A nanobody against a carboxymuconolactone decarboxylase family protein

A protein surface made largely of leucine, methionine and aromatic side chains offers few charges or hydrogen-bonding groups to steer a partner into place. A binder has to cover that greasy surface closely while accommodating the polar groups in and around it. This was the problem posed by a mostly helical site on the target, a carboxymuconolactone decarboxylase family protein from Actinomycetes. All structures and outcomes here were computed, so statements about binding express predicted interface quality and were never checked by experiment.

Target sequence, possibly one domain of the protein: MVDPVSNPDETTRNRSRQLVTLGMLAARGGCERELTVHAKAALTAGLTSEELLETALHSAVYCGFPRAMEFMFTIKKVLAEHELLSAS

Starting nanobody, 122 residues: QVQLVESGGGVVQAGGSLRLSCAASGSSVSVLAMAWYRQAPGNVRRLVAAIRLKDGITNYEDSVRGRFTISRDNAENTVSLQMNSLKPEDTAIYYCNVLFFDKRSGQYRYSWGQGTQVTVSS

A model of the two together, with the target as the first chain:
Amino acid sequence: MVDPVSNPDETTRNRSRQLVTLGMLAARGGCERELTVHAKAALTAGLTSEELLETALHSAVYCGFPRAMEFMFTIKKVLAEHELLSAS
Amino acid sequence: QVQLVESGGGVVQAGGSLRLSCAASGSSVSVLAMAWYRQAPGNVRRLVAAIRLKDGITNYEDSVRGRFTISRDNAENTVSLQMNSLKPEDTAIYYCNVLFFDKRSGQYRYSWGQGTQVTVSS
């Protein structure tokens, strides 16, 4: 049994917080600017494009497709910008 | 583009059963998830059940959990909703919804079916 108070290092905590934040923003809806900010923060925290896409697809089952589509669109846009900056 | 064909609605007595079906077709698309929504008169459409086609993960509205079962047939991009122990409050137009990736535009999109009426009489 894992003690939640002794949670792992700061990197793991940051990644988990970003996933929760993204899911909550998607479920609220209409949070494109905030989704953009936190998708970027998630990449900085070390989340992969696959993890972000999976988060969005999982959210679709719970929060509905319009909100999940906005999340997926935001992820795709952020990843495209990230790849362009990295390639320079 | 995605075309949705819904079937299986109708009128049934309380306690009865119906099975809805929805088939998604389209060129240059990847279908990711499918769902059923319902809309009672004067209300907004609400999610009833959803399924992710790749791994079969499902979610249900609380009021239908244990009575409705969503299932998939990935070979035909088809989902069904088995509705058992039907109640008058289940009366609504039921809409199939599909979430997909459009390979031509590179965009994620969703589309609605035309709706099928389910009426549960007491």
């Amino acid at each position: 049994m894992v003690d939640p108070v002794s949670n792992p290092d700061e990197t793991t905590r940051n990644r988990s917080r970003q996933l929760v934040t993204l899911g909550m923003l998607a479920a609220r809806g209409g949070c494109e600017r905030e989704l953009t900010v936190h998708a970027k923060a998630a990449l900085t925290a070390g989340l992969t494009s696959e993890e972000l896409l999976e988060t969005a697809l999982h959210s679709a089952v719970y929060c509905g497709f319009p909100r999940a589509m906005e999340f997926m669109f935001t992820i795709k846009k952020v990843l495209a910008e990230h790849e362009l900056l990295s390639a320079s | 583009q995605v075309q949705l064909v819904e079937s299986g609605g109708g009128v049934v007595q309380a306690g009865g059963s119906l099975r809805l079906s929805c088939a998604a077709s389209g060129s240059s698309v990847s279908v990711l998830a499918m769902a059923w929504y319902r809309q009672a008169p004067g209300n907004v459409r609400r999610l009833v059940a959803a399924i992710r086609l790749k791994d079969g993960i499902t979610n249900y509205e609380d009021s239908v959990r244990g009575r409705f079962t969503i299932s998939r047939d990935n070979a035909e991009n088809t989902v069904s909703l088995q509705m058992n122990s039907l109640k008058p409050e289940d009366t609504a137009i039921y809409y199939c919804n599909v979430l997909f990736f459009d390979k031509r535009s590179g965009q994620y999109r969703y589309s609605w079916g035309q709706g099928t009426q389910v009426t549960v009489s007491s």

Residues are numbered sequentially along each chain, without an antibody numbering scheme. In the starting model, the nanobody surrounded the target's Phe65 with Ala33 and Ala35 from CDR1 and Asn97, Leu99 and Tyr110 from CDR3, while framework Tyr37 hydrogen-bonded to its backbone. CDR2 lay over the target's Glu54, Leu57, Val61 and Tyr62, and CDR3 extended to the target's Leu53 and Met72. Each mutant was built on and compared with the best design up to that point, called the reference.

Mutant 1. Isoleucine in place of Tyr110, in CDR3, scored above the starting design. Both side chains packed against the target's Phe65, Pro66 and Met69, so a change of partners did not explain the gain. A compact, branched hydrocarbon may have fitted this nonpolar patch better than a long ring tipped with a hydroxyl. This mutant became the reference.

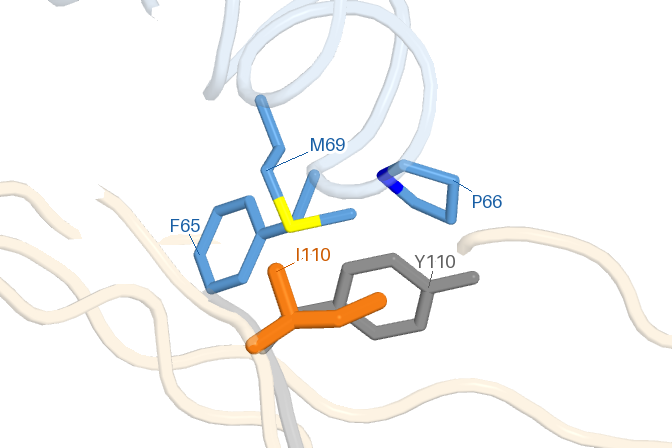
Isoleucine in place of Tyr110 beside the target's Phe65, Pro66 and Met69, with the old side chain gray, the new one orange and target residues blue. In every panel, a dashed line is a polar contact in that particular model; some don't hold up in repeat predictions, and the text doesn't count them.

Mutant 2. Serine in place of Tyr108, also in CDR3, was predicted to diminish binding. The tyrosine had spanned the target's Leu53 and Met72, whereas serine reached only Met72. The binder's Gln107 picked up packing against the target's Phe73, but this apparently did not make up for losing the ring. Tyr108 was retained.

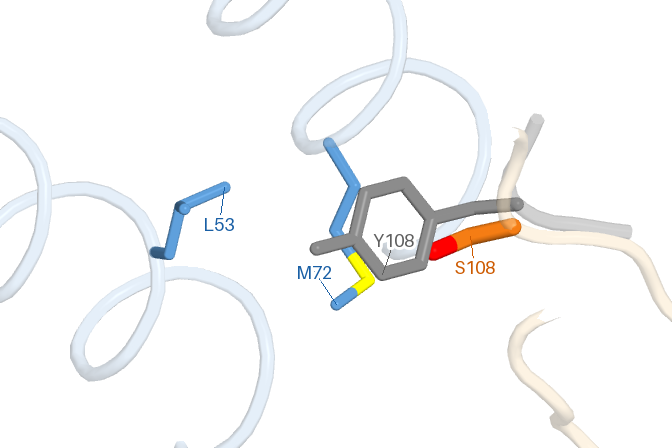
Serine in place of Tyr108, with the target's Leu53 and Met72.

Mutant 3. With valine in place of Ile110, the design scored below the reference. Valine still met the target's Phe65 and Met69 but no longer packed on Pro66. It is isoleucine shortened by one carbon, which suggested that this position needed enough reach to cover the whole patch. Isoleucine stayed.

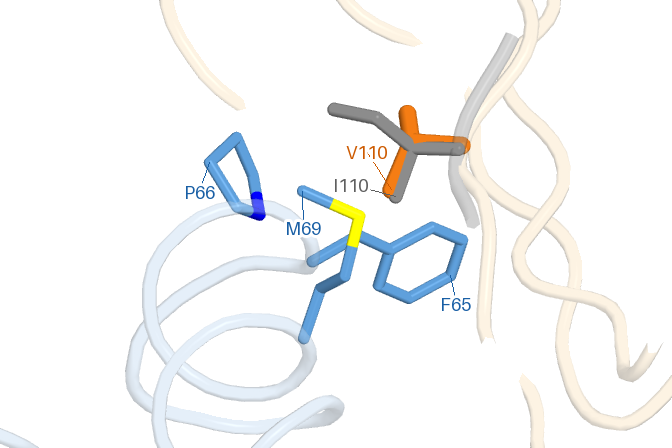
Valine in place of Ile110, with the target's Phe65, Pro66 and Met69.

Mutant 4. Isoleucine in place of Ala35 in CDR1, together with glycine in place of Arg109 in CDR3, was computed to be strongly unfavorable. The complex could not be modelled with confidence. In the reference, Ala35 lay against the target's Phe65, while Arg109 only grazed the target's Met69. Isoleucine may have crowded the phenylalanine, or glycine may have loosened the loop, and the pair could not distinguish these causes. Neither was kept.

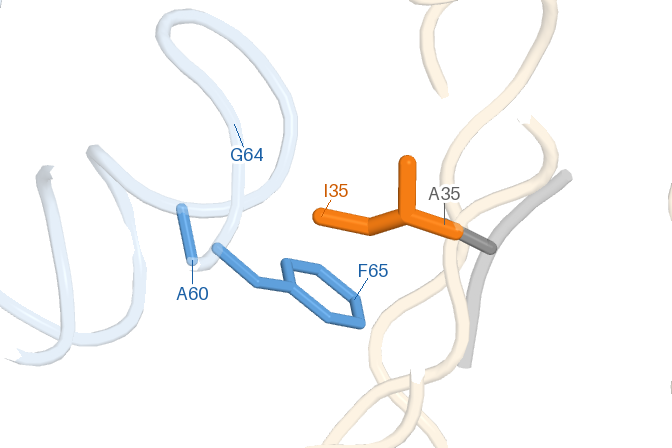
Isoleucine in place of Ala35, overlaid on the earlier design's pose, with the target's Ala60, Gly64 and Phe65.

Mutant 5. The combination of tryptophan in place of Leu32 in CDR1 and leucine in place of Tyr108 scored far below the reference and was dropped. Tryptophan packed on the target's Leu57, as Leu32 had, so its bulk brought no new partner. Leucine at 108 held the target's Met72 but let go of Leu53, and the binder's Leu99 also lost Met72. Thinner hydrophobic coverage was a plausible cause, though each substitution's share was unknown.

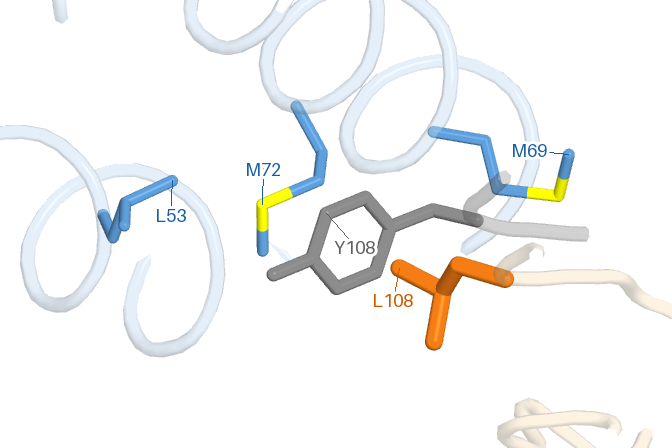
Leucine in place of Tyr108, with the target's Leu53, Met69 and Met72.

Mutant 6. Proline in place of Ala33, in CDR1, was predicted to diminish binding sharply. No reliable binding arrangement emerged. The alanine had set its methyl group against the target's Phe65. Proline adds bulk, restricts the backbone and removes an amide hydrogen, any of which could have disturbed this close fit. Alanine remained.

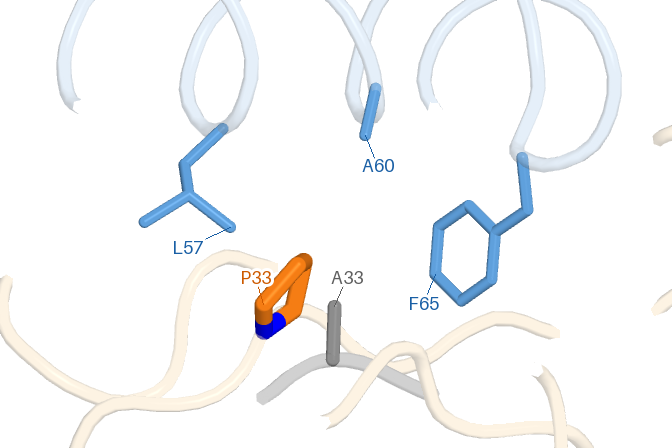
Proline in place of Ala33, with the target's Leu57, Ala60 and Phe65.

Mutant 7. Tyrosine in place of Leu99 and histidine in place of Tyr108, both in CDR3, were together computed to be unfavorable. Leu99 had packed on the target's Phe65 and Met72; tyrosine kept Phe65 and exchanged Met72 for Leu57, Ala60, Ala68 and Met69. Histidine retained the target's Met72 and hydrogen-bonded to Lys76, but lost Leu53. The added contacts did not yield a better prediction, perhaps because the larger ring at 99 fitted awkwardly or because Leu53 mattered more. The reference was unchanged.

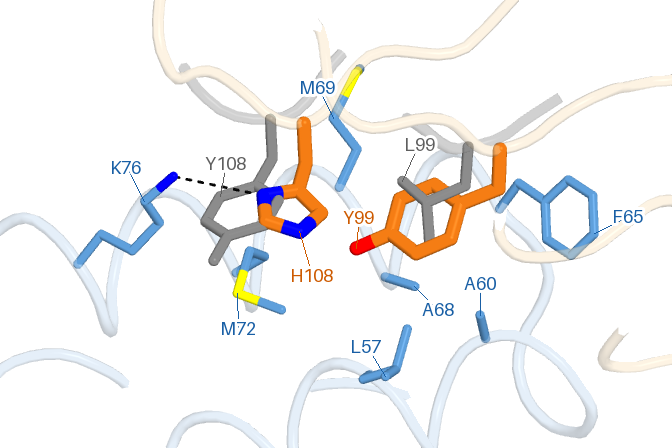
Tyrosine in place of Leu99 and histidine in place of Tyr108, with the target's Leu57, Ala60, Phe65, Ala68, Met69, Met72 and Lys76.

Mutant 8. A design carrying isoleucine in place of Ala33 and leucine in place of Asn59, in CDR2, scored far below the reference. Its position on the target was uncertain. Ala33 had touched the target's Phe65, and Asn59 had hydrogen-bonded to the backbone of the target's Val61 while packing on Val61 and Tyr62. The pair both enlarged a small contact residue and removed a polar anchor, and either might have been responsible. Both were discarded.

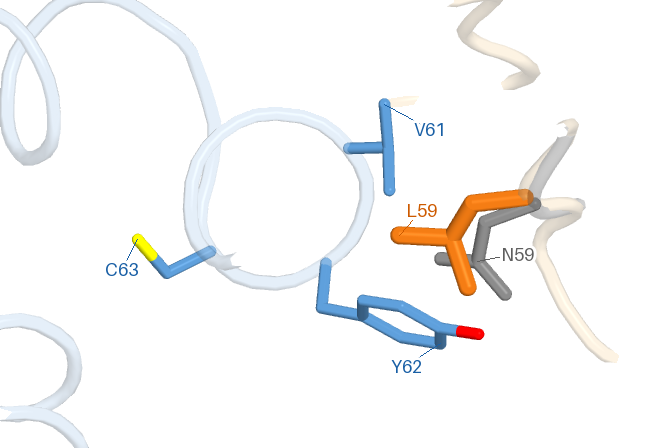
Leucine in place of Asn59, overlaid on the earlier design's pose, with the target's Val61, Tyr62 and Cys63.

Mutant 9. Leucine in place of Asn59, paired with phenylalanine in place of Leu99, was computed to be highly unfavorable. Again no dependable complex was obtained. Leucine could not supply the asparagine's hydrogen bond to the target's Val61, and phenylalanine put a rigid ring where Leu99 had fitted against the target's Phe65 and Met72. The effect of the ring could not be separated out, and neither substitution was adopted.

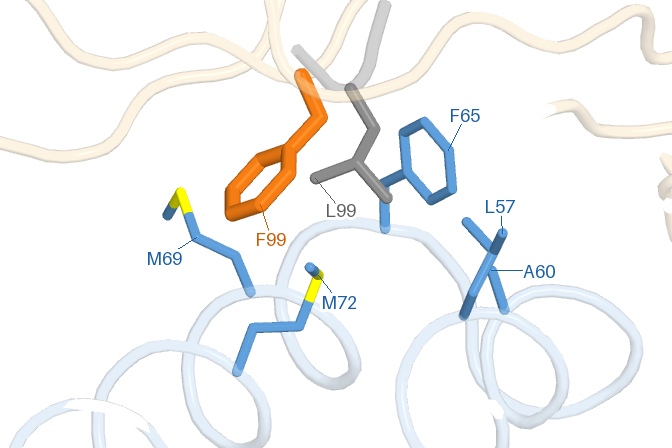
Phenylalanine in place of Leu99, with the target's Leu57, Ala60, Phe65, Met69 and Met72.

Mutant 10. Serine in place of Leu99 was predicted to diminish binding greatly, and the model no longer settled convincingly on the target. The leucine had filled space beside the target's Phe65 and Met72. A short, polar serine would probably have left a gap there and placed a hydroxyl in greasy surroundings. Leu99 was kept.

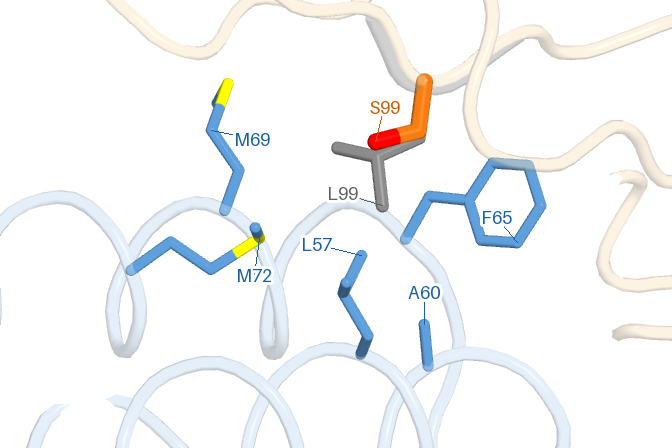
Serine in place of Leu99, overlaid on the earlier design's pose, with the target's Leu57, Ala60, Phe65, Met69 and Met72.

Mutant 11. Methionine in place of Ala35 scored far below the reference and was set aside. It gave no trustworthy complex, although methionine is flexible and ordinarily a good partner for an aromatic ring such as the target's Phe65. The likeliest reading, consistent with the isoleucine in mutant 4, was that this position had room for little more than a methyl group.

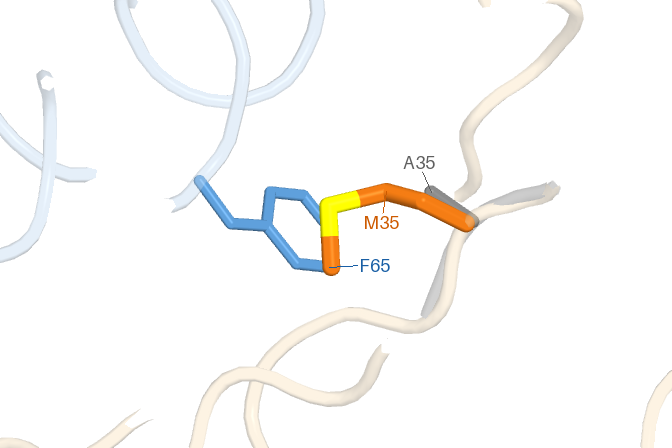
Methionine in place of Ala35, overlaid on the earlier design's pose, with the target's Phe65.

Mutant 12. On its own, leucine in place of Asn59 was computed to be strongly unfavorable. The nanobody could not be placed with confidence. Leucine is close to asparagine in size and might seem suited to the target's Val61 and Tyr62, but it cannot hydrogen-bond to the Val61 backbone, which pointed to that bond as an important anchor. This substitution could have accounted for mutants 8 and 9, leaving their other changes unjudged. Asn59 stayed.

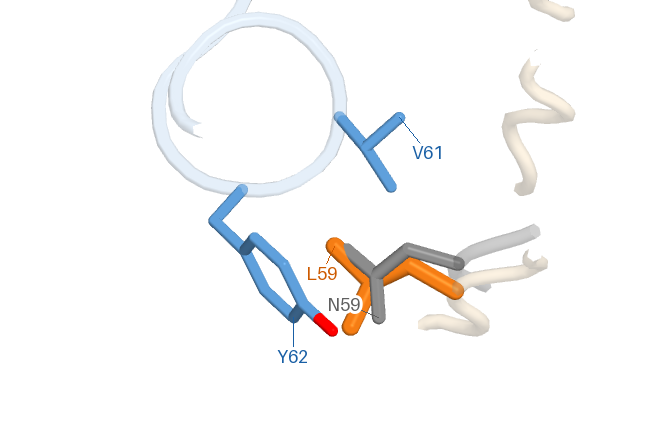
Leucine in place of Asn59, with the target's Val61 and Tyr62.

Mutant 13. Glutamine in place of Arg109 scored about level with the reference. Like the arginine, it merely brushed the target's Met69, so the positive charge at this peripheral CDR3 position appeared to contribute little. The substitution was not carried forward.

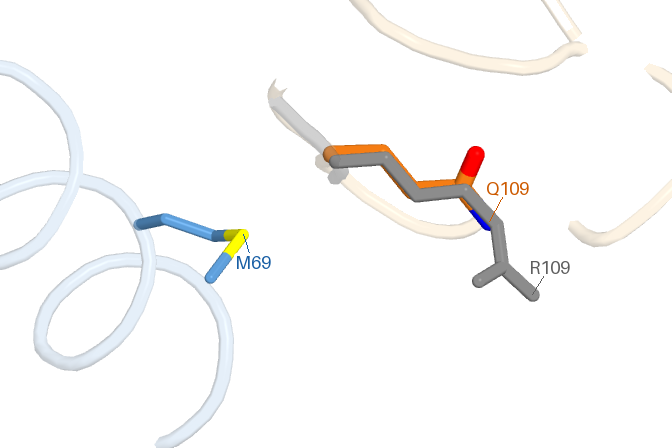
Glutamine in place of Arg109, with the target's Met69.

Mutant 14. Tyrosine in place of both Leu32 and Ala33 was predicted to diminish binding severely, and no credible docking remained. These CDR1 neighbors had packed on the target's Leu57 and Phe65, respectively. Two large rings probably overfilled the space, in keeping with the earlier mutants that enlarged either residue, though neither tyrosine was tested alone. The reference stood.

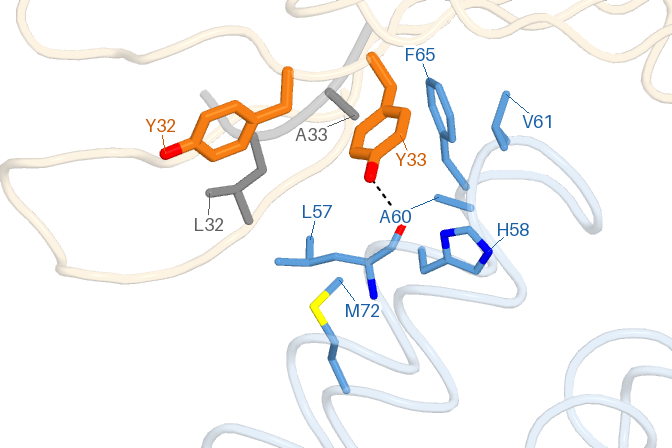
Tyrosine in place of both Leu32 and Ala33, with the target's Leu57, His58, Ala60, Val61, Phe65 and Met72.

Mutant 15. Asparagine in place of Arg109, with valine in place of Ile110, scored below the reference and was not kept. Asparagine stayed at the fringe of the target's Met69, while valine again held Phe65 and Met69 but lost Pro66. Since valine alone had given a similar outcome in mutant 3, it was the more likely cause.

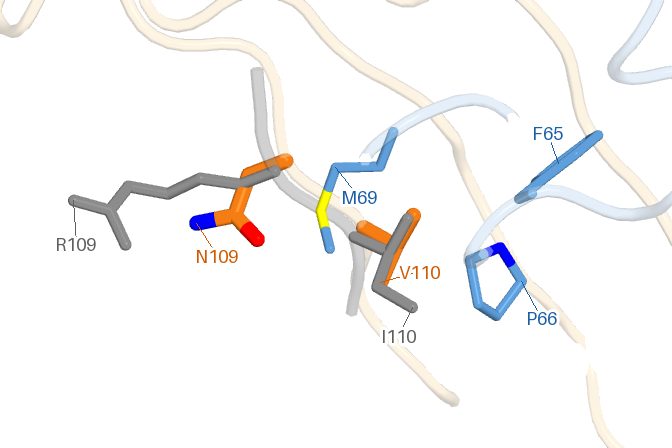
Asparagine in place of Arg109 and valine in place of Ile110, with the target's Phe65, Pro66 and Met69.

Mutant 16. Leucine in place of Arg52, in CDR2, was predicted to boost binding. The arginine had formed a salt bridge with the target's Glu54 and packed on Leu57. Leucine gave up the salt bridge, kept Leu57 and added Val61, while the binder's Ala50 gained contact with the target's Phe65. Burying a charged group carries a desolvation cost, and nonpolar packing here was apparently worth more than the ion pair. This mutant became the reference, carrying Ile110 and Leu52.

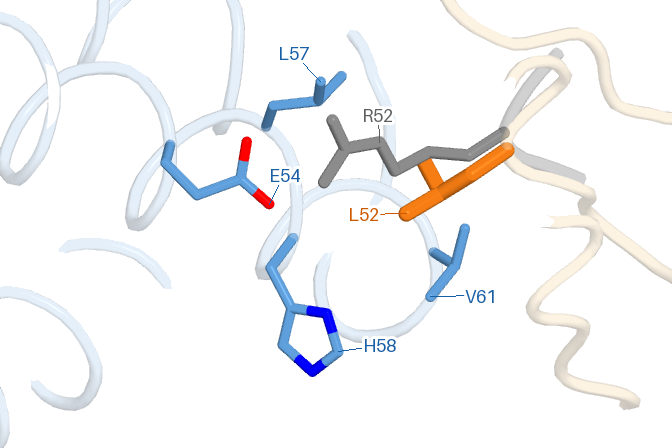
Leucine in place of Arg52, with the target's Glu54, Leu57, His58 and Val61.

Mutant 17. Tryptophan in place of Gln107 and tyrosine in place of Arg109, both in CDR3, were together computed to be favorable. Glutamine had only skimmed the target's Phe73, whereas tryptophan packed on Leu53, Met72 and Lys76. Tyrosine, like the arginine, hardly met the target's Met69. Elsewhere, the binder's Leu99 traded the target's Met72 for Leu57, and framework Trp112 gained Pro66; the binder's Ala50 and Ile57 lost the target's Phe65 and His58, respectively. The broad indole ring seemed the likelier source of the gain, but it was not tested alone. Both substitutions entered the reference.

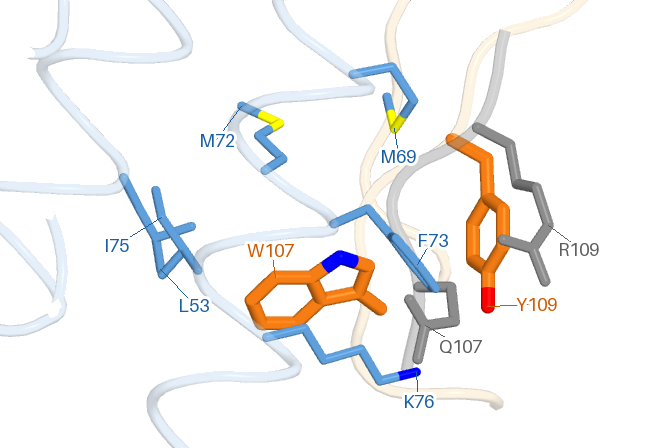
Tryptophan in place of Gln107 and tyrosine in place of Arg109, with the target's Leu53, Met69, Met72, Phe73, Ile75 and Lys76.

Mutant 18. With threonine in place of Tyr108, the design scored below the reference. Threonine kept the target's Met72 but lost Leu53. The binder's Trp107 also came away from both residues, and Leu99 from the target's Leu57. Ala50 and Ile57 of the binder regained their earlier contacts, and its Gly106 backbone hydrogen-bonded to the target's Lys76, but these did not compensate. The tyrosine may therefore have supported the neighboring tryptophan as well as covering Leu53 itself. It was retained.

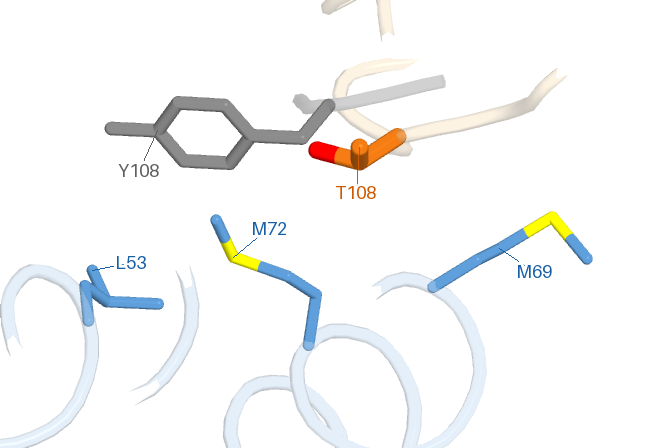
Threonine in place of Tyr108, with the target's Leu53, Met69 and Met72.

The best design overall was mutant 17, with leucine in place of Arg52, tryptophan in place of Gln107, tyrosine in place of Arg109 and isoleucine in place of Tyr110. It scored far above the starting nanobody, and its interface was predicted with confidence.

Final sequence: QVQLVESGGGVVQAGGSLRLSCAASGSSVSVLAMAWYRQAPGNVRRLVAAILLKDGITNYEDSVRGRFTISRDNAENTVSLQMNSLKPEDTAIYYCNVLFFDKRSGWYYISWGQGTQVTVSS

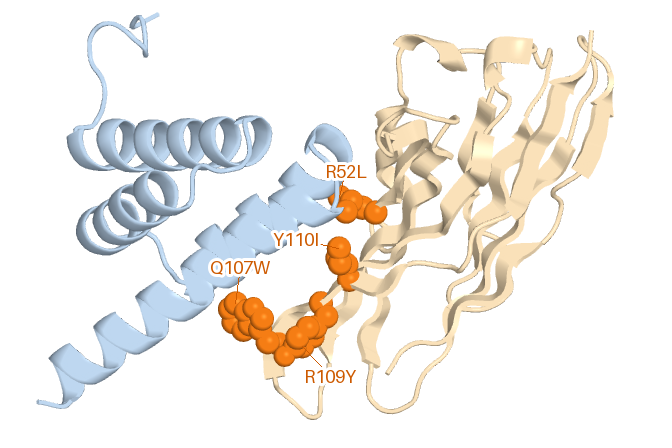
The whole final complex, with the target pale blue, the binder pale orange and the side chains that differ from the start shown as orange spheres.

The predictions favored a close nonpolar fit around the target's Phe65. On the binder, that meant small alanines at 33 and 35, leucine at 99, and isoleucine at 110, which also covered the target's Pro66 and Met69. Tyr37 and Asn97 accompanied these contacts but were never varied. Over the target's Leu57 and Val61, the models preferred leucine to arginine at binder position 52, while Asn59 supplied a backbone hydrogen bond that appeared worth preserving. Large aromatic side chains were favored over the target's Leu53 and Met72, where Tyr108 was joined by Trp107. Binder position 109 made little contact and accepted a neutral side chain.

The predictions argued against proline at binder position 33, added bulk at 35, serine at 99, shortening Ile110 and exchanging Asn59 for a hydrocarbon. Every smaller replacement for Tyr108 lost the target's Leu53 and belonged to a lower-scoring design. Larger residues at 32, 33 and 99 also appeared only in lower-scoring designs, although, apart from proline at 33, they were always accompanied by another substitution. Overall, the models favored hydrophobic side chains matched to the available space, small to medium around the target's Phe65 and broad over Leu53 and Met72, with the hydrogen bonds to the target's backbone left intact.